# Minibinder variants against a bacterial DUF2272 protein

The target is a bacterial DUF2272 domain-containing protein.

Target sequence: MATAYVKRLVTIAEEQYNNFHLDSESDADLSKQIKKYWTDLGLSFPGVATAWSAIFISWCVQKAGATKNEFLFSAAHARFVNAAIQNMLANKGVFKAFPYHDIEPNLGDIIQHNRGNNTYDFQFAKMNKAYESHSAIVVEKGTDSKGNYVLTIGGNESDSIRKKQIRLNDKWRIIKRKINPYISIVQNLK

Starting binder sequence: SSEEIKRRMRETAGQIKARTRELALLEKSGLKTEANKRRISDLKDLIEFAKNFYRQLKEELAQ

Every structure here is modelled, and every effect on binding is a prediction rather than a measurement.

## Along the first helix

Q: Binder L26, in helix 1, only grazes target S44. What is L26V predicted to do to binding?

A: It strengthens predicted binding, and this mutant becomes the running best. V26 still only grazes target S44, but binder E22 now meets target T50, and binder L31 meets target L43. Meanwhile, binder F49 loses target A130, and binder R38 approaches the like-charged target R79. The benefit is probably indirect, through a shift in how the binder sits.

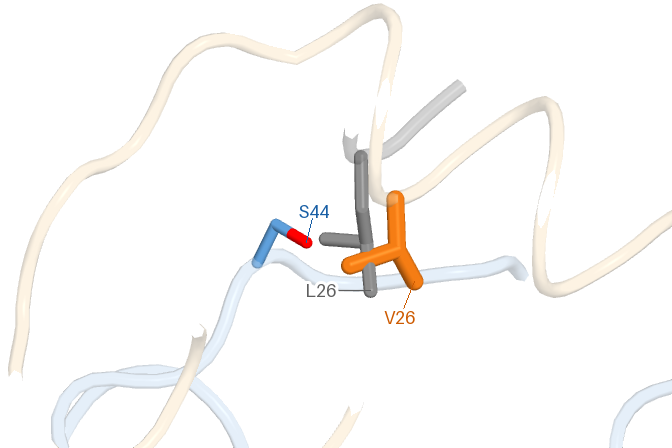
L26V beside target S44, with the old side chain in gray, the new one in orange and target residues in blue. Only one of the repeated predictions is pictured each time, with dashes for its possible hydrogen bonds; the description keeps to bonds found in a majority of the models.

Q: Binder E4, early in helix 1, brushes target N117. Would E4R be expected to hurt how the binder sticks?

A: Yes, it is predicted to hurt badly. No reliable bound arrangement emerges. So light a contact does not explain the loss, though reversing the charge near binder R7 and R8 may concentrate too much positive charge.

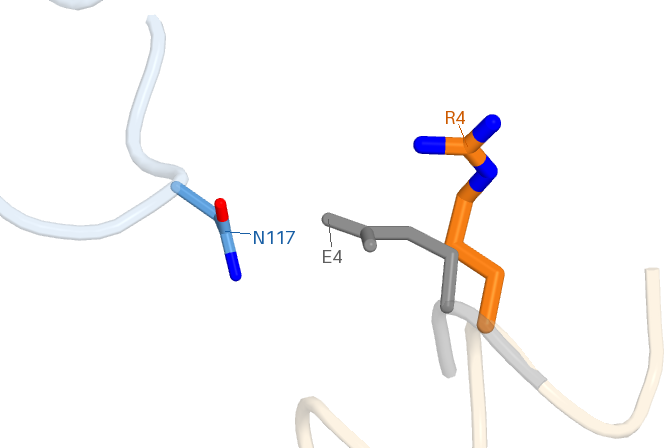
E4R beside target N117.

Q: Binder R8, one turn along, hydrogen-bonds to target N118. Does R8G make the modelled binder stickier?

A: No, it is predicted to be far less sticky, and its placement becomes uncertain. Glycine removes the hydrogen-bonding side chain and also tends to destabilize helices, so either effect could contribute.

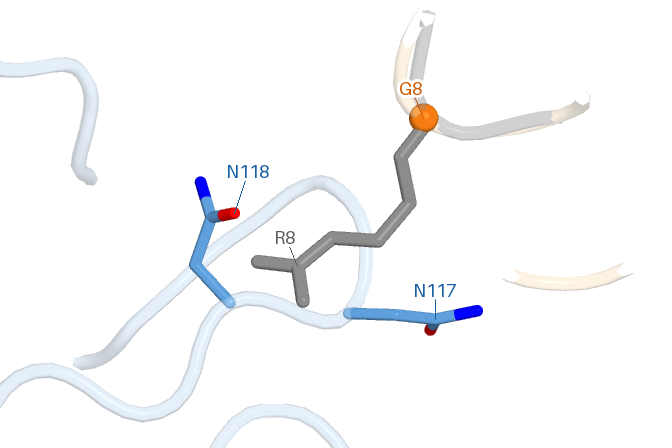
R8G laid onto the earlier design's pose, with target N117 and N118.

## The face of the second helix

Q: Binder F49, in helix 2, rests against target Y120, F124 and Y131. If you order F49V, should you expect better or worse binding than from the running best?

A: Worse; predicted binding drops. V49 leaves those aromatic residues and just reaches target A130, while binder R7 loses its hydrogen bond to the backbone of target G116. Valine is hydrophobic, but apparently too short to replace the ring.

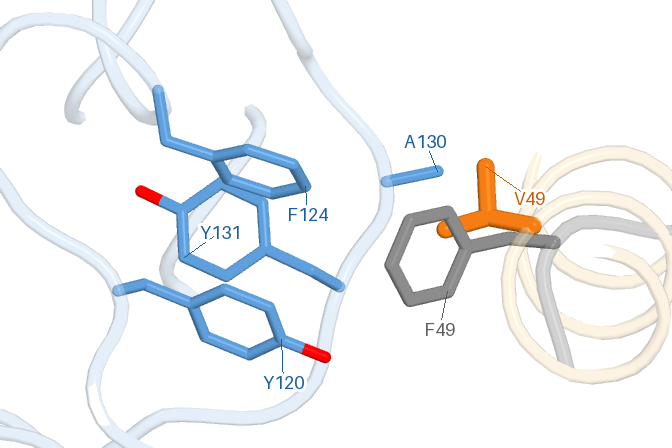
F49V among target Y120, F124, A130 and Y131.

Q: Binder R38, in helix 2, lies against target L72 and near the positive target R79. Suppose R38V were present. Would the prediction be a poorer binder?

A: No, it is predicted to be about as good as before, and the replacement is not kept. V38 makes no lasting target contact. Relief from charge repulsion may offset the lost packing, or neither may matter much.

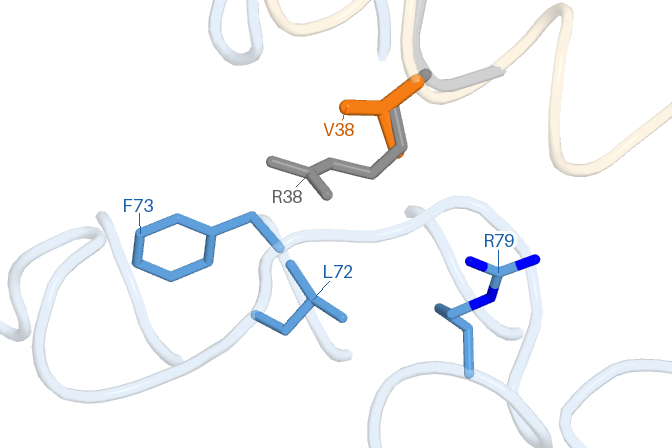
R38V near target L72, F73 and R79.

Q: Return to binder F49 and its aromatic partners, target Y120, F124 and Y131. True or false: F49S strengthens predicted binding.

A: False; predicted binding gets much weaker. Like valine, serine only skims target A130. It is smaller still and also polar, which plausibly explains why it fares worse beside this aromatic patch.

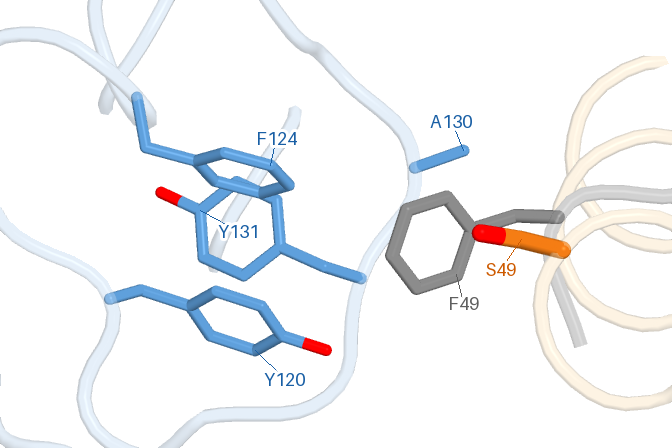
F49S among target Y120, F124, A130 and Y131.

## Around target E132 and the L41 to S44 stretch

Q: Binder R19, in helix 1, forms a salt bridge with target E132. What does R19A do to modelled binding?

A: It weakens predicted binding sharply, leaving no dependable model of the complex. Alanine has neither the reach nor the charge to pair with glutamate, which suggests that this bridge is an anchor.

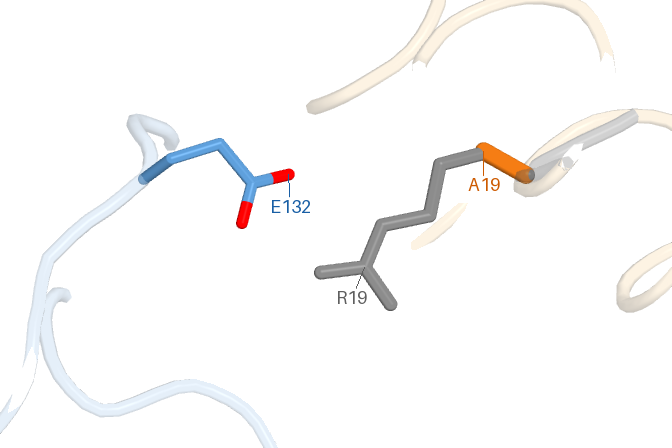
R19A laid onto the earlier design's pose, with target E132.

Q: Binder A35, early in helix 2, sits against target G42 and L43. Would A35S hurt the predicted hold on the target?

A: No, no real effect is expected, and alanine stays. S35 retains those contacts and adds a hydrogen bond to the backbone of target L41. That bond may only repay the cost of taking a hydroxyl group out of water.

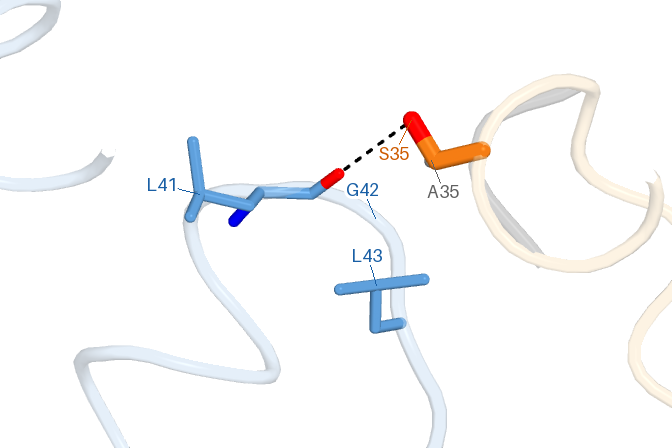
A35S beside target L41, G42 and L43.

Q: Next door, binder N36 hydrogen-bonds to both the backbone and side chain of target S44. Is N36V predicted to make the binder stickier?

A: No, far less sticky in the prediction, with no trustworthy bound position. Valine's side chain cannot form hydrogen bonds, so the likely cause is the loss of a polar link that aligns the binder with this target loop.

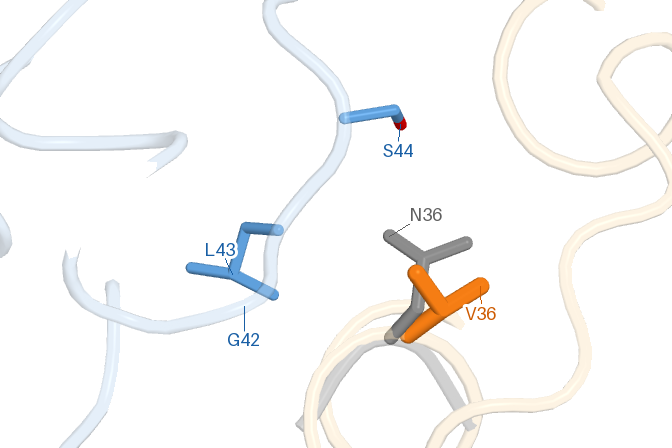
N36V laid onto the earlier design's pose, with target G42, L43 and S44.

Q: Binder E11, in helix 1, forms a salt bridge with target R115 in the starting design, but only brushes target G116 in the running best. If you order E11F, should you expect better or worse binding?

A: Much better; predicted binding improves greatly, and E11F joins L26V in the running best. F11 lies against target R115, G116 and E132. Binder R8 trades its hydrogen bond with target N118 for packing and a backbone hydrogen bond at target N117. Binder R7 loses its bond to target G116, and binder R38 leaves target L72. The ring probably covers surface that glutamate leaves open, since even charged residues offer nonpolar stretches of side chain.

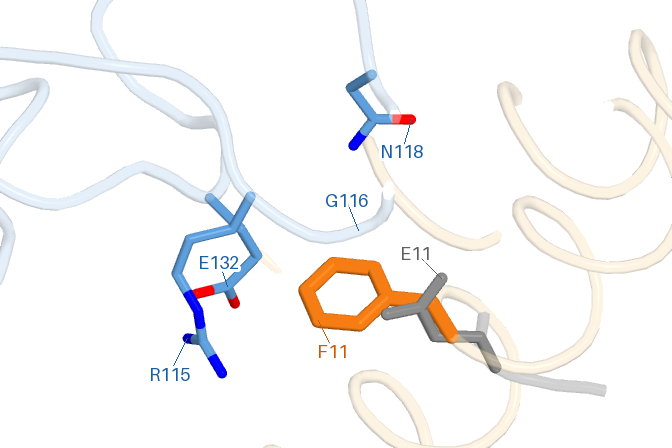
E11F among target R115, G116, N118 and E132.

## The second helix and the connecting loop

Q: Binder R55, late in helix 2, has no persistent target contact. Suppose R55K were present. Would you expect a poorer binder?

A: No, predicted binding is about as good as before, and arginine stays. K55 also stays clear of the target and preserves the charge, which likely explains the result. New packing elsewhere, of binder R7, R38 and D42 against target N117, L72 and R79 respectively, brings no evident benefit.

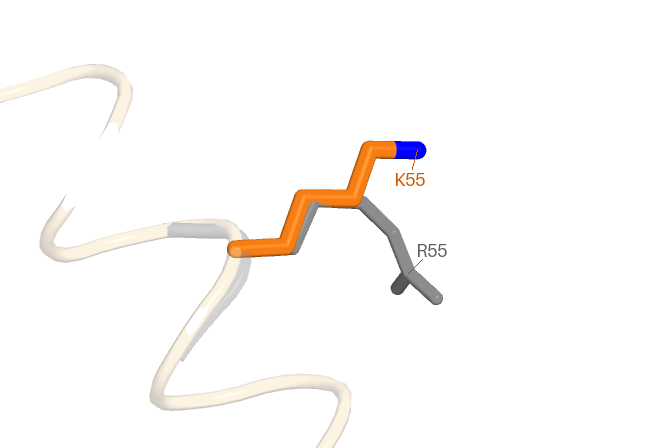
R55K, with no target residue close enough to be drawn.

Q: Binder L46, midway along helix 2, nestles against target A130 and Y131. True or false: L46K strengthens modelled binding.

A: False; predicted binding gets far weaker, and the mutant cannot be placed with confidence. Lysine would bring a charge into a hydrophobic contact, not far from target R79. Burying that charge is probably costly.

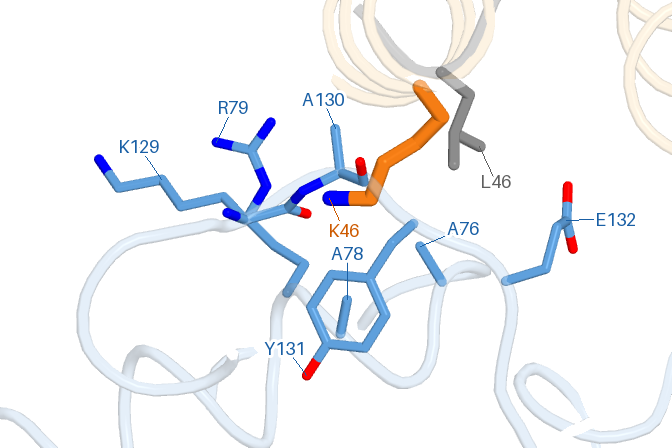
L46K laid onto the earlier design's pose, with target residues including R79, A130 and Y131.

Q: Binder R39, in helix 2, leans on target A75. What is R39H expected to do to binding?

A: It strengthens predicted binding, and R39H is carried forward with L26V+E11F. H39 keeps target A75 and adds target W38 and L43. Elsewhere, binder S29 gains a hydrogen bond to target S44, and binder D42 settles against target R79. A compact, mostly neutral ring seems to suit this hydrophobic site better than a long, charged chain.

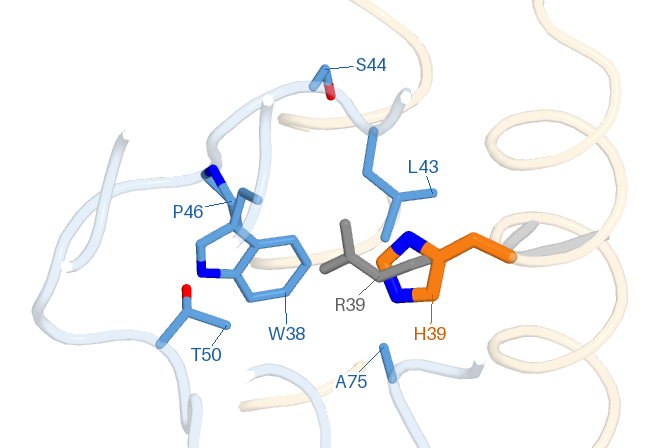
R39H with target residues including W38, L43 and A75.

Q: Binder L31, in the loop between the helices, contacts target L43 and S44. Would L31D hurt predicted binding?

A: No, the prediction shows no real effect, and leucine stays. D31 exchanges that packing for a hydrogen bond to target S44, and binder D45 gains a salt bridge with target R79. Binder T33 loses its hydrogen bond to the backbone of target G42, and binder A35 loses target L43. The gains and losses may cancel.

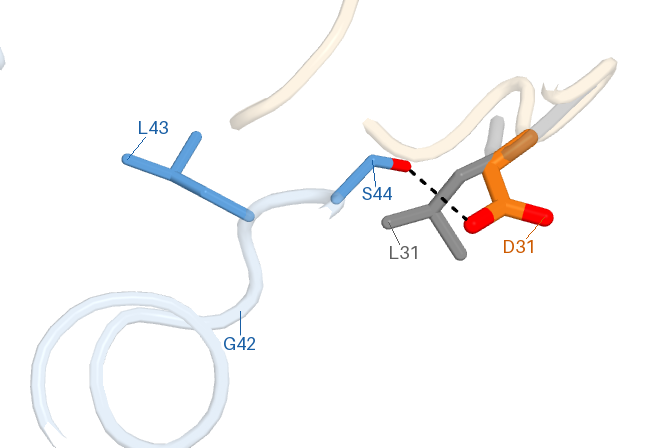
L31D beside target G42, L43 and S44.

## Facing the target's loops

Q: Binder F53, in helix 2, makes glancing contact with target N118 and Y120. Does F53L make the modelled binder stickier?

A: No, it is predicted to be about equally sticky, and it is not kept. L53 makes the same light contacts, while the hydrogen bond from binder R8 moves from the backbone of target N117 to target N118. This ring apparently contributes little that leucine cannot.

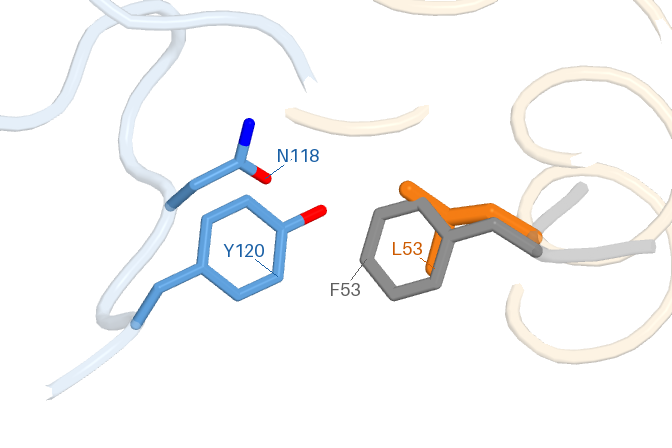
F53L near target N118 and Y120.

Q: Binder R7, in helix 1, now rests on target N117. Before ordering R7A, would you predict better or worse binding than from the running best?

A: Neither; predicted binding is about the same, and arginine stays. A7 only skims target G116 and N117. The long side chain seems dispensable, which fits the way its contacts come and go in earlier mutants.

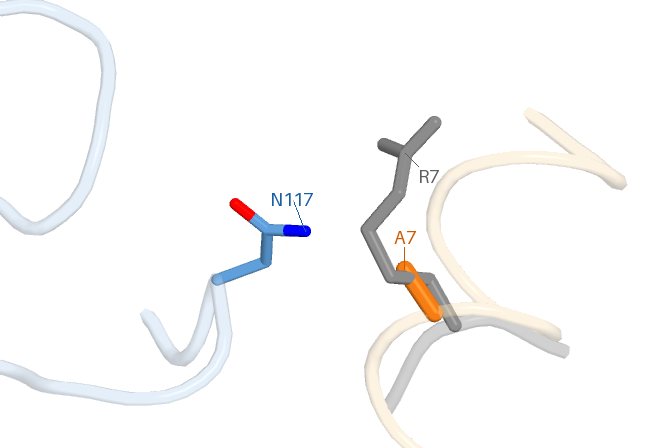
R7A beside target N117.

Q: In the running best, binder A35 touches target L43. Suppose A35M were present. Would the modelled binder be poorer?

A: No, it is expected to be about as good, and alanine remains. M35 reaches target L41, L43 and F73, and binder T33 gains packing against target G42. Restraining a flexible methionine may offset the added contact. With serine also neutral, this position appears tolerant.

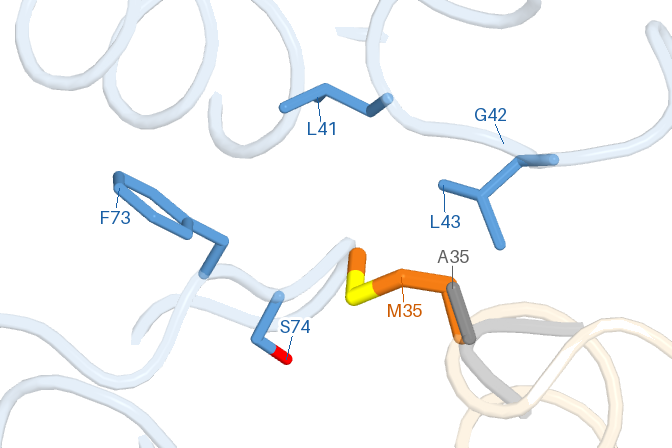
A35M with target residues including L41, L43 and F73.

Q: Binder R21, in helix 1, lightly contacts target P46, A49 and T50. True or false: R21V strengthens predicted binding.

A: False; predicted binding is essentially unchanged, and the running best stands. V21 has no consistent target contact, suggesting that the arginine's faint contacts contribute little.

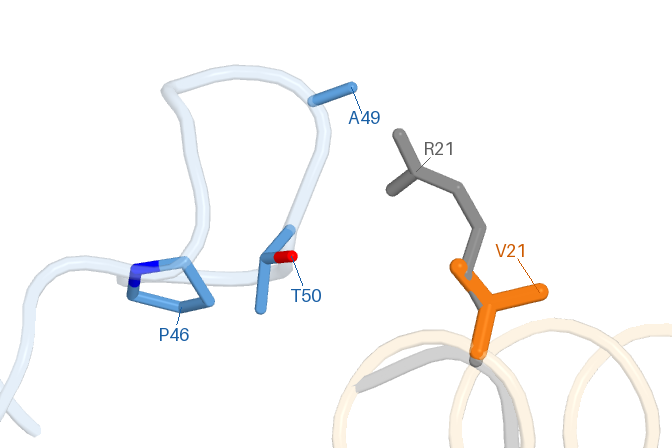
R21V near target P46, A49 and T50.

## The whole interface

The best design overall is L26V+E11F+R39H. It is predicted to bind far better than the start, with a confidently modelled interface.

Final binder sequence: SSEEIKRRMRFTAGQIKARTRELALVEKSGLKTEANKRHISDLKDLIEFAKNFYRQLKEELAQ

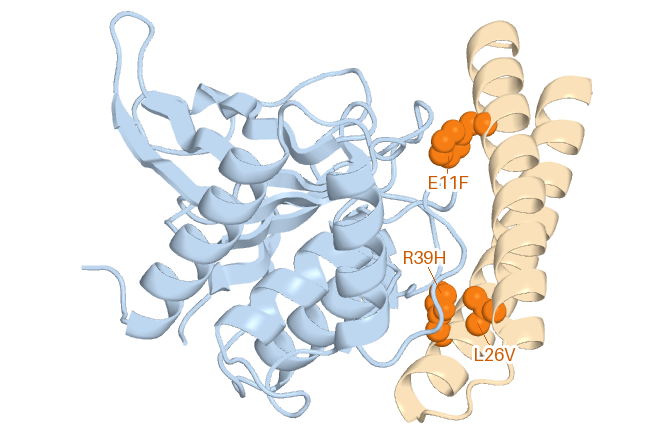
The final complex, with the target in pale blue, the binder in pale orange and the side chains of L26V+E11F+R39H as orange spheres.

The predictions favor rings and hydrophobic side chains at the main packing sites. Binder F11 covers target R115, G116 and E132, and the compact binder H39 fits against target W38, L43 and A75. Binder L46 meets target A130 and Y131, while the large aromatic binder F49 reaches target Y120, F124 and Y131. At binder position 26, valine is favored over leucine, probably indirectly.

They also favor keeping particular polar links: binder R19 to target E132, binder N36 to target S44, and binder R8 to target N117 or N118. Binder D42 pairs with target R79, although no mutant tests its importance.

In the binder, the predictions argue against shrinking F49, putting a positive charge at position 4 or 46, or stripping the polar side chain from position 8, 19 or 36. Binder positions 7, 21, 31, 35, 38, 53 and 55 accept the replacements tried with little predicted change, even where a replacement adds a contact.